The starting design is a 65-residue minibinder that lays two helices against a DJ-1/PfpI family protein from Streptomyces; the target sequence may represent one domain of that protein. All structures and binding effects here are computed, and none has been measured in a laboratory.

Target: MNRPVPTHRIALLAFPGIRAFDVSVITEVWGVDRTDRGVPAFELRRVAAGPAPVPMRGGLALTPDRTLAWLPRAGLVLVPGLDEHTAPAPEPVLAALRRAHARGTAIAALCGGAFTLAQAGLLDGRR

Starting binder: MNKDLEEKFLKFIKEQVKLLKKNRDDGEYYFAHRRFIIDSIDSMKEIGVSEEYLKELEKILKSIS

In silico complex, binder last:
């Protein structure tokens, strides 16, 4: 009953400067159990370069569940949008995105998260 | 945008739209899921995508508007 096939493992990629609003949207869609309504069972993990809390605007912080080593377990990687003028994503995060793309993992970005995809080099060759 | 990434994103978003439409009567889920879809598409549009891809994304936005 509560043990569906784990093809629905979702990584929320967490690094300093991600928007709390986007984290909340992702959590509502992927992190709340609605299997009683026919929504598939998802396994949402907050994935970061290390175990330290990830700072967000307003004094909020996100506690990671997993490190980047978990990312190969995910069938979907979600890149949240960034607060204005946020520093580039850390290189370990960008490298992990490149590897996920090379593996064929689905990647979706919210709002300014596409800039993180660009930093990782995933948007080349089409402008 | 990498053409492979555009195609995978489009497939993914179409799957999300199907799930969204199946669950119209769960207002909190519908609102959040619709928001996710719109924000994801807007993000991809901001960075300059192929015209074919843009047309597909606009169709999707109209279908959930």
């Amino acid at each position: 009953m509560n043990r569906p096939v784990p093809t629905h493992r979702i990584a929320l990629l967490a690094f300093p400067g991600i928007r709390a609003f986007d984290v909340s949207v992702i959590t509502e869609v992927w992190g709340v159990d609605r299997t009683d309504r026919g929504v598939p069972a998802f396994e949402l993990r907050r994935v970061a370069a290390g175990p330290a809390p990830v700072p967000m605007r307003g004094g909020l912080a996100l506690t990671p569940d997993r490190t980047l080593a978990w990312l190969p377990r995910a069938g979907l990687v979600l890149v949240p949008g960034l607060d204005e003028h946020t520093a580039p994503a850390p290189e370990p995060v960008l490298a992990a995105l490149r590897r996920a793309h090379a593996r064929g993992t689905a990647i979706a970005a919210l709002c300014g998260g596409a800039f993180t995809l660009a930093q990782a080099g995933l948007l080349d060759g089409r402008r | 945008m990498n053409k492979d990434l555009e195609e995978k994103f489009l497939k993914f978003i179409k799957e999300q739209v199907k799930l969204l439409k199946k669950n119209r009567d769960d207002g909190e889920y519908y609102f959040a899921h619709r928001r996710f879809i719109i924000d994801s598409i807007d993000s991809m549009k901001e960075i300059g995508v192929s015209e074919e891809y843009l047309k597909e994304l606009e169709k999707i936005l109209k279908s959930i508007s």

On the binder's first helix, Leu5, Lys8 and Phe9 meet target His101, Gly104 and Ala108, respectively. Binder Phe12 and Gln16 rest on target Trp30, and Leu19 on target Pro40. In the connecting loop, Asp26 forms salt bridges with target Arg34 and Arg37. The second helix runs from target Val29 and Phe21 past Leu110 and Cys111 to Leu123. Each round makes replacements in the incumbent, the best design so far, and is judged against it.

Round 1 makes M1Y, L5Q and F36I. Met1 lies on target Arg126, Leu5 on target His101, and Phe36 on target Trp30, Leu78 and Leu110. Predicted binding goes up sharply, and all three replacements enter the incumbent. The binder settles into a shifted pose. Tyr1 hydrogen-bonds to the backbone of target Thr105 and Ile107 and touches His101 and Gly104, while Gln5 also meets target Gly104. Ile36 trades target Leu78 for Val25, Ile26 and Val29, keeping Trp30 and Leu110. A compact, branched side chain may suit this greasy helical surface, though the round cannot apportion credit.

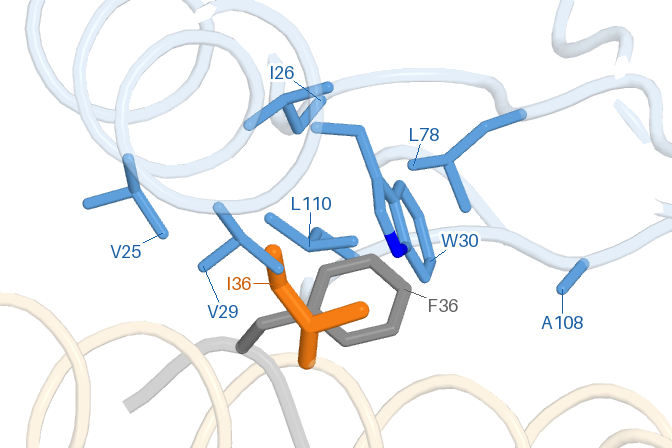
F36I beside target Val25, Ile26, Val29, Trp30 and Leu110, with the old side chain gray, the new one orange and target residues blue. Dashes in these pictures mark polar contacts in a single prediction; the discussion ignores those that don't recur across predictions.

Round 2 tries Y1M, K14R and R35M. Tyr1 holds the backbone of target Thr105 and Ile107, Lys14 has no lasting contact, and Arg35 pairs with target Asp22 while sitting near the like charge of Arg19. The variant comes out at about parity in predicted affinity, so the incumbent stays. Met1 only grazes the target, Arg14 stays clear, and Met35 exchanges the salt bridge for packing on target Phe21 and Val25. Binder Gln5 and Lys8 pick up hydrogen bonds to the target backbone, so gains and losses may cancel.

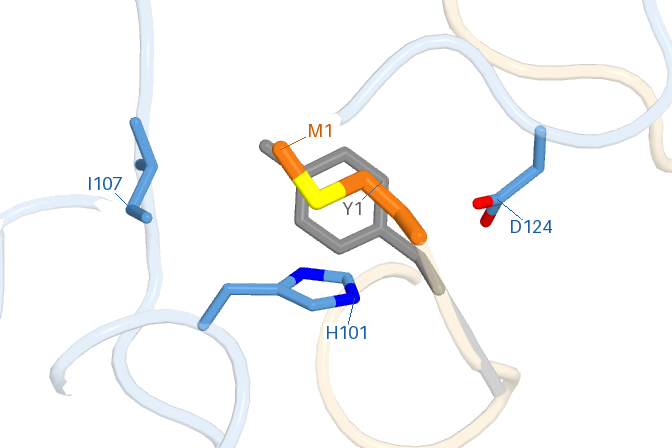
Y1M near target His101, Ile107 and Asp124, with the old binder laid onto the new pose.

Round 3 brings F9Y, D39N and S40D. Phe9 rests on target Thr105 and Ala106, Asp39 touches target Leu110 and hydrogen-bonds to the Cys111 backbone, and Ser40 skims target Leu78, Ala108 and Ala109. Against the incumbent, this is predicted to be a poorer binder. Tyr9 moves to target Ala108, Asn39 lacks the hydrogen bond, and Asp40 hardly reaches the target. The lost bond and a new charge beside nonpolar residues are both plausible costs.

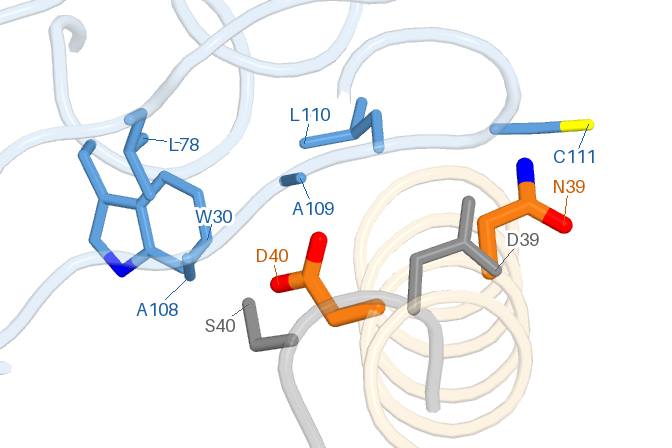
D39N and S40D beside target Leu78, Ala108, Ala109, Leu110 and Cys111.

Round 4 tests I36F alone, at the residue that spans target Val25, Ile26, Val29, Trp30 and Leu110. Modelled binding goes down, and Ile36 is retained. The pose shifts, and the ring recovers target Leu78 but gives up Val25, Ile26 and Val29. This isolates a preference for isoleucine in this background, probably because it fits against the target helix more closely.

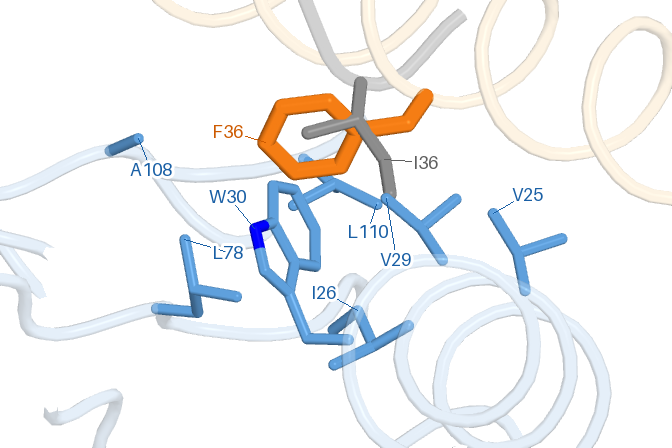
I36F among target Val25, Ile26, Val29, Trp30, Leu78 and Leu110.

Round 5 combines K14R, I36F and I37L. Ile36 sits on the same nonpolar patch, while Lys14 and Ile37 make no steady contact with the target. Predicted affinity is roughly level, leaving the incumbent in place. The pose shifts again, and Phe36 now reaches target Ile26 as well as Trp30, Leu78 and Leu110. Arg14 and Leu37 remain off the interface. The Ile26 contact may soften the cost of the ring, but the contacts do not show how the companion replacements contribute.

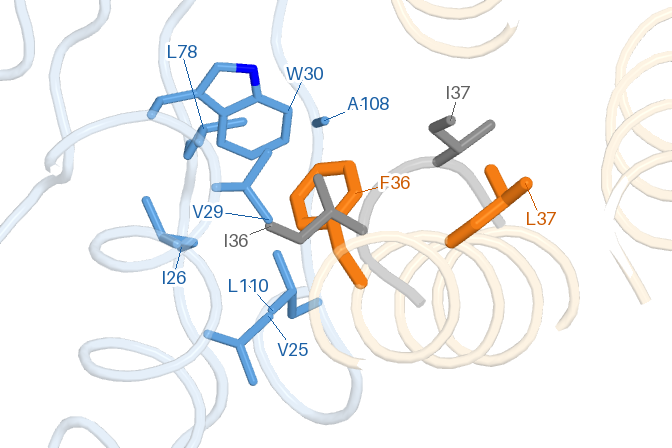
I36F and I37L, with target Val25, Ile26, Val29, Trp30, Leu78 and Leu110.

Round 6 introduces K14R, H33A and D39S. Lys14 is away from the target, His33 leans on target Val29, and Asp39 engages target Leu110 and the Cys111 backbone. The result is predicted to be a better binder, and all three replacements are carried forward. Ala33 keeps the Val29 contact, Ser39 keeps the backbone hydrogen bond, and Arg14 still touches nothing on the target. Binder Gln5 gains hydrogen bonds to target His101 and the Thr105 backbone. Smaller side chains may let the second helix sit more comfortably, and serine bonds without bringing a charge to the interface, but no replacement is isolated.

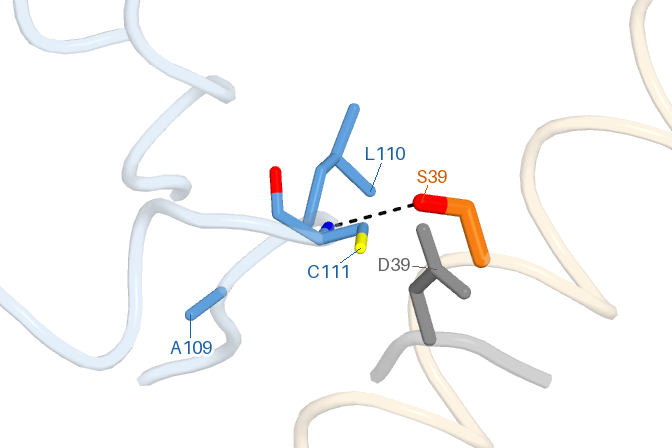
D39S next to target Ala109, Leu110 and Cys111.

Round 7 makes Y1M, D4T and Y29F. Tyr1 now packs on target Ile107 and hydrogen-bonds to the backbone there and at Leu122. Asp4 has no stable partner, and Tyr29 lies on target Val29 and Arg34. Computed binding drops steeply, and the variant is set aside. Met1 only brushes target His101, Thr4 makes no contact, and Phe29 keeps both of the tyrosine's partners. A looser N-terminus or the missing hydroxyl at position 29 could matter, but the contacts do not explain so large a fall.

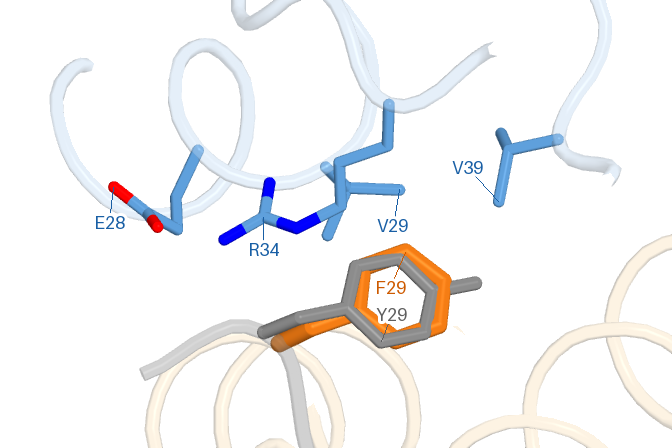
Y29F near target Glu28, Val29, Arg34 and Val39.

Round 8 tries A32F, where the alanine's methyl group meets target Val25 and Glu28. The variant shows a loss in predicted affinity, and Ala32 stays. Phe32 touches the same residues and finds no others. Presumably the helices are already close here, so a ring adds bulk with nowhere useful to go.

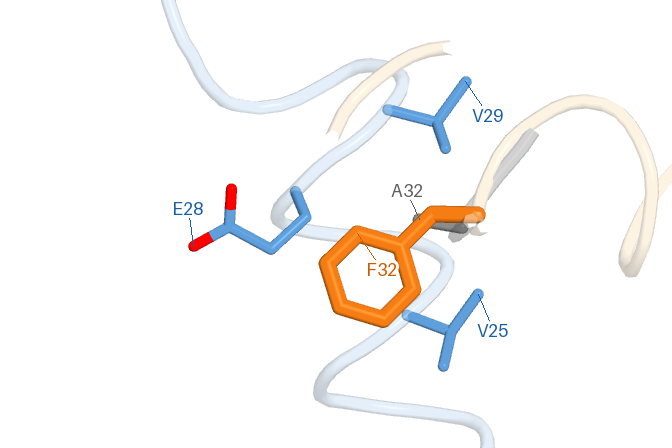
A32F facing target Val25, Glu28 and Val29.

Round 9 applies Q5L, E28D and Y29K. Gln5 hydrogen-bonds to target His101 and the Thr105 backbone, binder Glu28 sits near the target's own Glu28, and Tyr29 covers target Val29 and Arg34. A far poorer binder is predicted, and the incumbent stands. The variant cannot be placed reliably, so its contacts are unknown. On chemical grounds, leucine cannot make glutamine's hydrogen bonds, aspartate keeps the like charge, and lysine would bring a positive charge toward target Arg34.

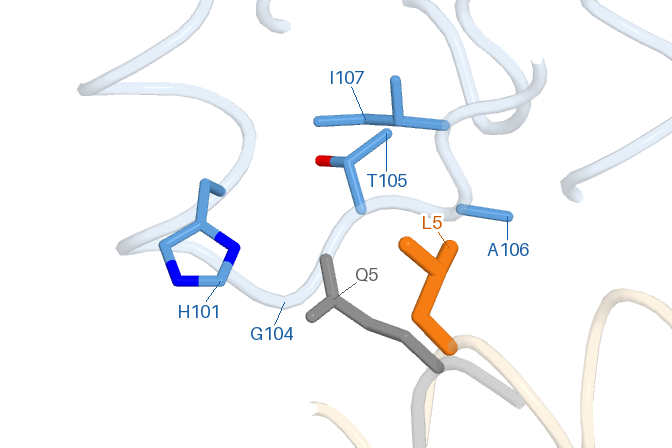
Q5L near target His101, Gly104 and Thr105, with the variant laid onto the incumbent's pose.

Round 10 groups Q5L, K8R and E15Q. Gln5 bonds to target His101 and Thr105, Lys8 bonds to the target Gly104 backbone and touches Ala106, and Glu15 bonds to target His8. Predicted binding falls a long way, and none of these is kept. Leu5 makes only glancing contacts, Arg8 hydrogen-bonds to target His101, and Gln15 switches to target Thr7. Binder Tyr1 also lets go of target Ile107. The new bonds apparently cannot make up for the original polar network.

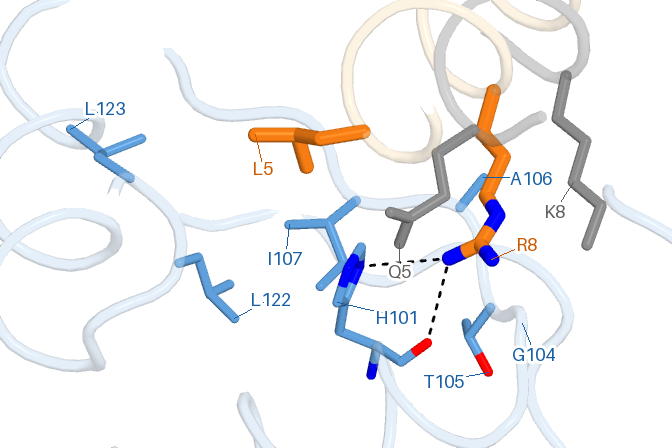
Q5L and K8R beside target His101, Gly104, Thr105, Ala106 and Ile107.

Round 11 makes K8G, E15N and D26N. Lys8 engages target Gly104 and Ala106, Glu15 engages target His8, and Asp26 pairs with target Arg34 and Arg37. The predicted loss of affinity is large, and the incumbent is unchanged. No trustworthy binding arrangement emerges. Glycine tends to destabilize a helix, Asn15 has a shorter reach, and Asn26 lacks the charge for salt bridges; any of these could contribute.

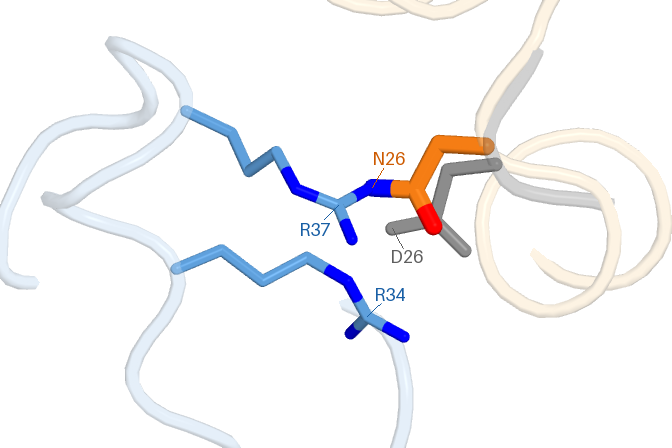
D26N by target Arg34 and Arg37, with the variant superimposed on the incumbent's pose.

Round 12 tests L19V alone. Leu19 nestles against target Val39, Pro40 and Phe42. The replacement is predicted to leave a much poorer binder, so leucine stays. Val19 keeps Val39 and Pro40 but falls short of Phe42, and binder Glu15 and Ala32 lose packing too. Leucine's reach and shape seem to seat the binder on this loop, and valine's lower helix propensity may add to the cost.

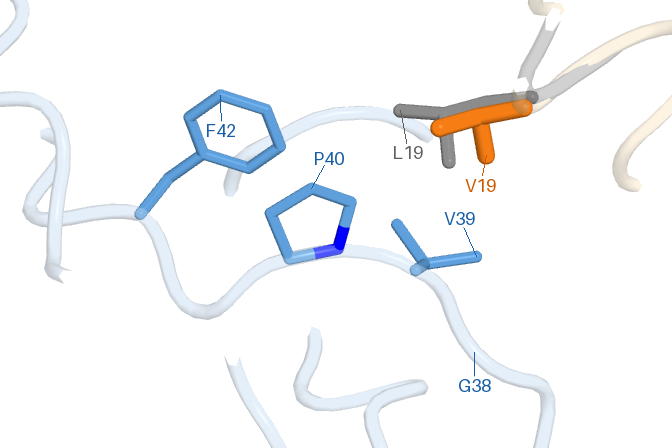
L19V against target Gly38, Val39, Pro40 and Phe42.

Round 13 brings E28W, I36W and M44F. Binder Glu28 is close to target Glu28, Ile36 covers target Val25, Ile26, Val29 and Trp30, and Met44 touches target Ala108. Modelled binding declines, and the variant is dropped. Trp28 replaces the repulsion with packing, and Phe44 keeps the Ala108 contact. Trp36 touches target Trp30 and Leu110 but leaves Val25, Ile26 and Val29, much as phenylalanine does in round 4. That loss may outweigh any relief of charge.

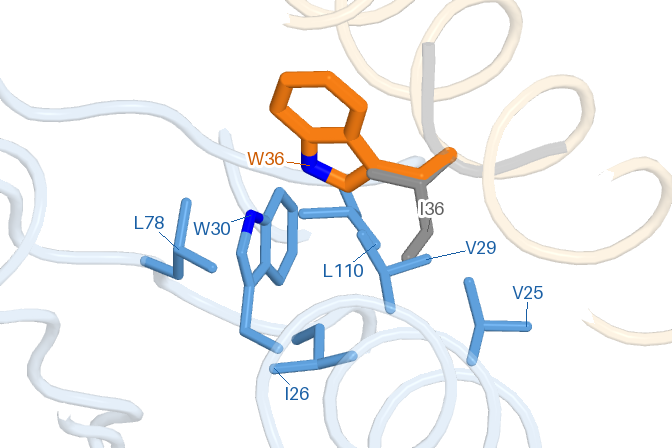
I36W among target Val25, Ile26, Val29, Trp30, Leu78 and Leu110.

Round 14 tries Q5K, F12Y and A32L. Gln5 bonds to target His101 and Thr105, Phe12 sits among target Thr7, Ile10, Trp30 and Leu76, and Ala32 meets target Val25 and Glu28. Predicted affinity suffers a heavy loss, and the incumbent holds. The binder's position is too uncertain to read contacts from. Possible causes are a hydroxyl in a largely nonpolar site, crowding at position 32, and lysine's inability to accept hydrogen bonds as glutamine can.

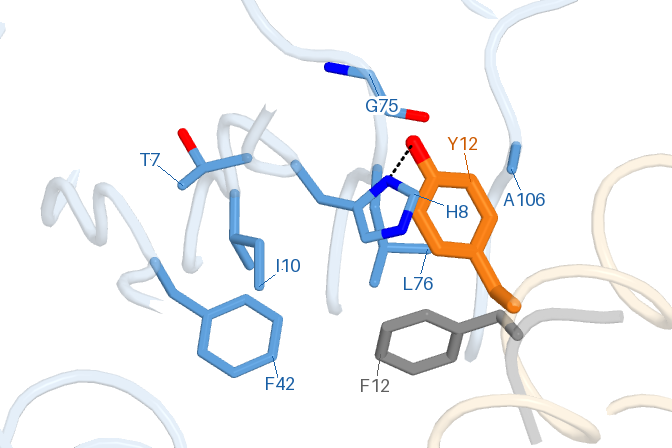
F12Y near target Thr7, His8, Ile10, Phe42 and Leu76.

Round 15 combines E15L, L19F and E46D. Glu15 bonds to target His8, Leu19 touches target Val39, Pro40 and Phe42, and Glu46 grazes target Ala114. This is predicted to bind far more weakly than the incumbent and is not adopted. Leu15 and Asp46 have no steady partners. Phe19, like valine before it, misses target Phe42, which suggests that position 19 depends on shape as well as length. The lost His8 bond may also count.

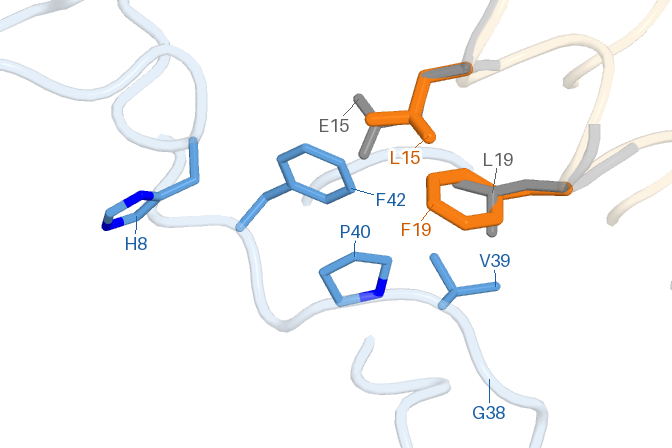
L19F and E15L beside target His8, Val39, Pro40 and Phe42.

Round 16 makes F12V, E15I and R35K. Phe12 fills the site around target Trp30 and Leu76, Glu15 holds target His8, and Arg35 lies on target Phe21 near Arg19. Computed binding goes down sharply, and the incumbent remains. Val12 scarcely reaches Leu76, Ile15 loses touch with the target, and Lys35 keeps Phe21. Binder Gln16 also loses its hydrogen bond to target Trp30. An underfilled site at position 12 is a likely contributor, alongside the missing polar contacts.

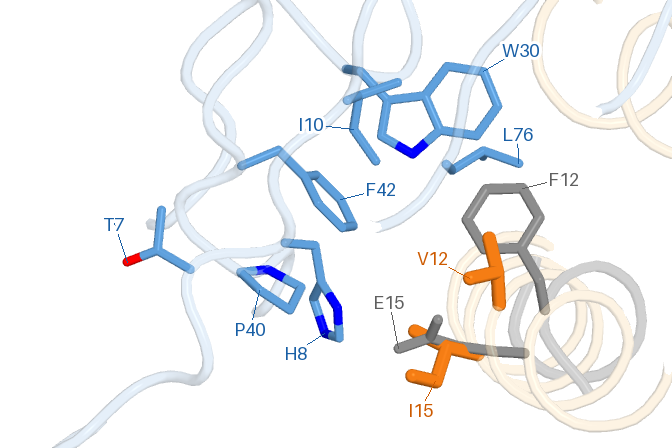
F12V and E15I with target Thr7, His8, Ile10, Trp30 and Leu76.

Round 17 applies E15F, Y29R and S43D. Glu15 bonds to target His8, Tyr29 rests on target Val29 and Arg34, and Ser43 bonds to the backbone of target Ala109 and Leu110. The variant shows a large predicted loss in affinity and is discarded. It has no dependable placement on the target. Phe15 cannot replace the hydrogen bond, Arg29 could repel target Arg34, and Asp43 would press a charge against a closely fitted stretch of backbone, though these costs cannot be separated.

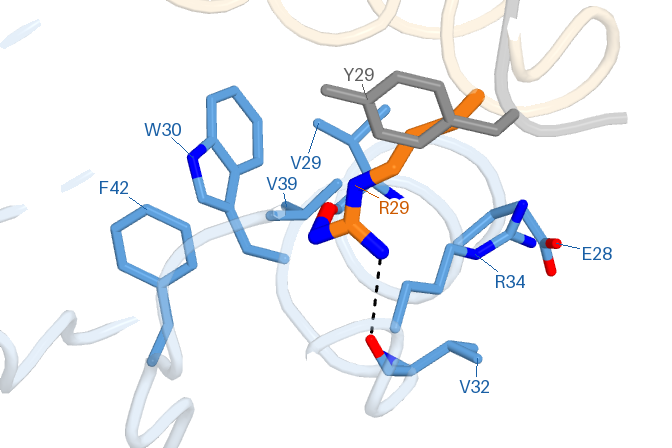
Y29R near target Glu28, Val29, Arg34 and Val39.

Round 18 introduces N23W, A32V and R35W. Asn23 brushes target Arg37 and Val39, Ala32 meets target Val25 and Glu28, and Arg35 lies on target Phe21. A much poorer binder is predicted, so the incumbent is kept. Trp23 packs on target Arg37 and Val39, Val32 moves to target Glu28 and Val29, and Trp35 spreads over target Phe21, Val25 and Cys111. Meanwhile binder Asp26 loses its salt bridge to target Arg34, and Ser43 its bond to the target Leu110 backbone. The added bulk may disturb polar contacts worth more than the new packing.

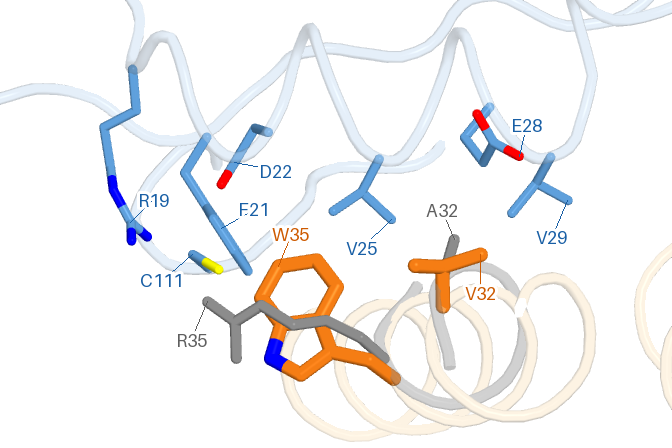
R35W and A32V beside target Phe21, Val25, Glu28, Val29 and Cys111.

Round 19 tests Y1M alone. Tyr1 packs on target Ile107 and hydrogen-bonds to the backbone of Ile107 and Leu122. Predicted binding goes up, and the variant becomes the incumbent. Met1 keeps only the packing on Ile107, but binder Phe31 gains target Phe21, and Ser39 adds packing on target Leu110 and a backbone-to-backbone bond with Cys111. Releasing the terminus may let the second helix seat better. Y1M also appears in the level result of round 2 and the steep fall of round 7, so its benefit seems to depend on the surrounding sequence.

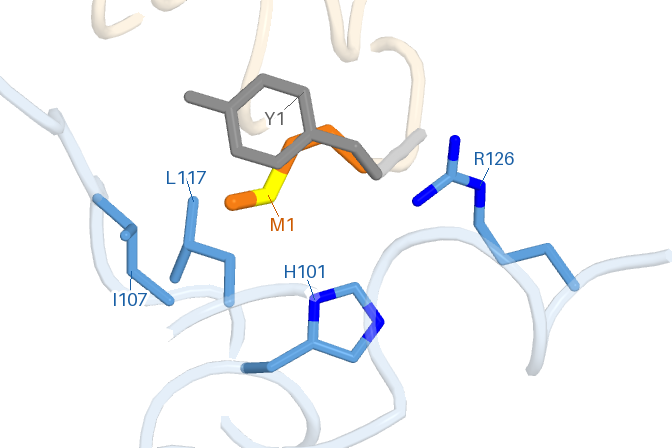
Y1M near target His101, Ile107, Leu117 and Arg126.

This last incumbent is the best design overall, with a confidently modelled interface and far better predicted binding than the start. It carries L5Q, K14R, H33A, F36I and D39S, with methionine restored at position 1.

Final binder: MNKDQEEKFLKFIREQVKLLKKNRDDGEYYFAARRIIISSIDSMKEIGVSEEYLKELEKILKSIS

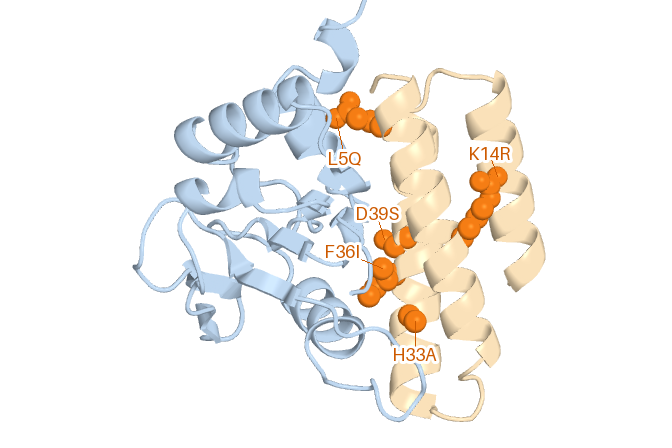
The whole final complex, with the target pale blue, the binder pale orange and side chains that differ from the start shown as orange spheres.

The predictions favor a binder with closely fitted nonpolar side chains over this target's greasy surface. The clearest evidence comes from single replacements: leucine at binder position 19 for target Val39, Pro40 and Phe42; isoleucine at 36 for target Val25, Ile26, Val29 and Trp30; and a small alanine at 32 against the same target helix. Methionine at position 1, on target Ile107, is preferred to tyrosine in the final background. Grouped replacements give less certain support for Phe12 beside target Trp30 and Leu76, Tyr29 over target Val29 and Arg34, and Ala33 on target Val29.

Around that core, the favored design supplies polar partners, also judged only in groups: Gln5 and Lys8 for the target's His101 to Thr105 stretch, Glu15 for target His8, Asp26 for target Arg34 and Arg37, and small, neutral Ser39 and Ser43 for the target backbone from Ala109 to Cys111. The predictions disfavor added bulk at binder positions 32 and 36 and shortening position 19. More tentatively, they disfavor shrinking position 12, placing a positive charge at 29, and trading the polar partners for nonpolar side chains.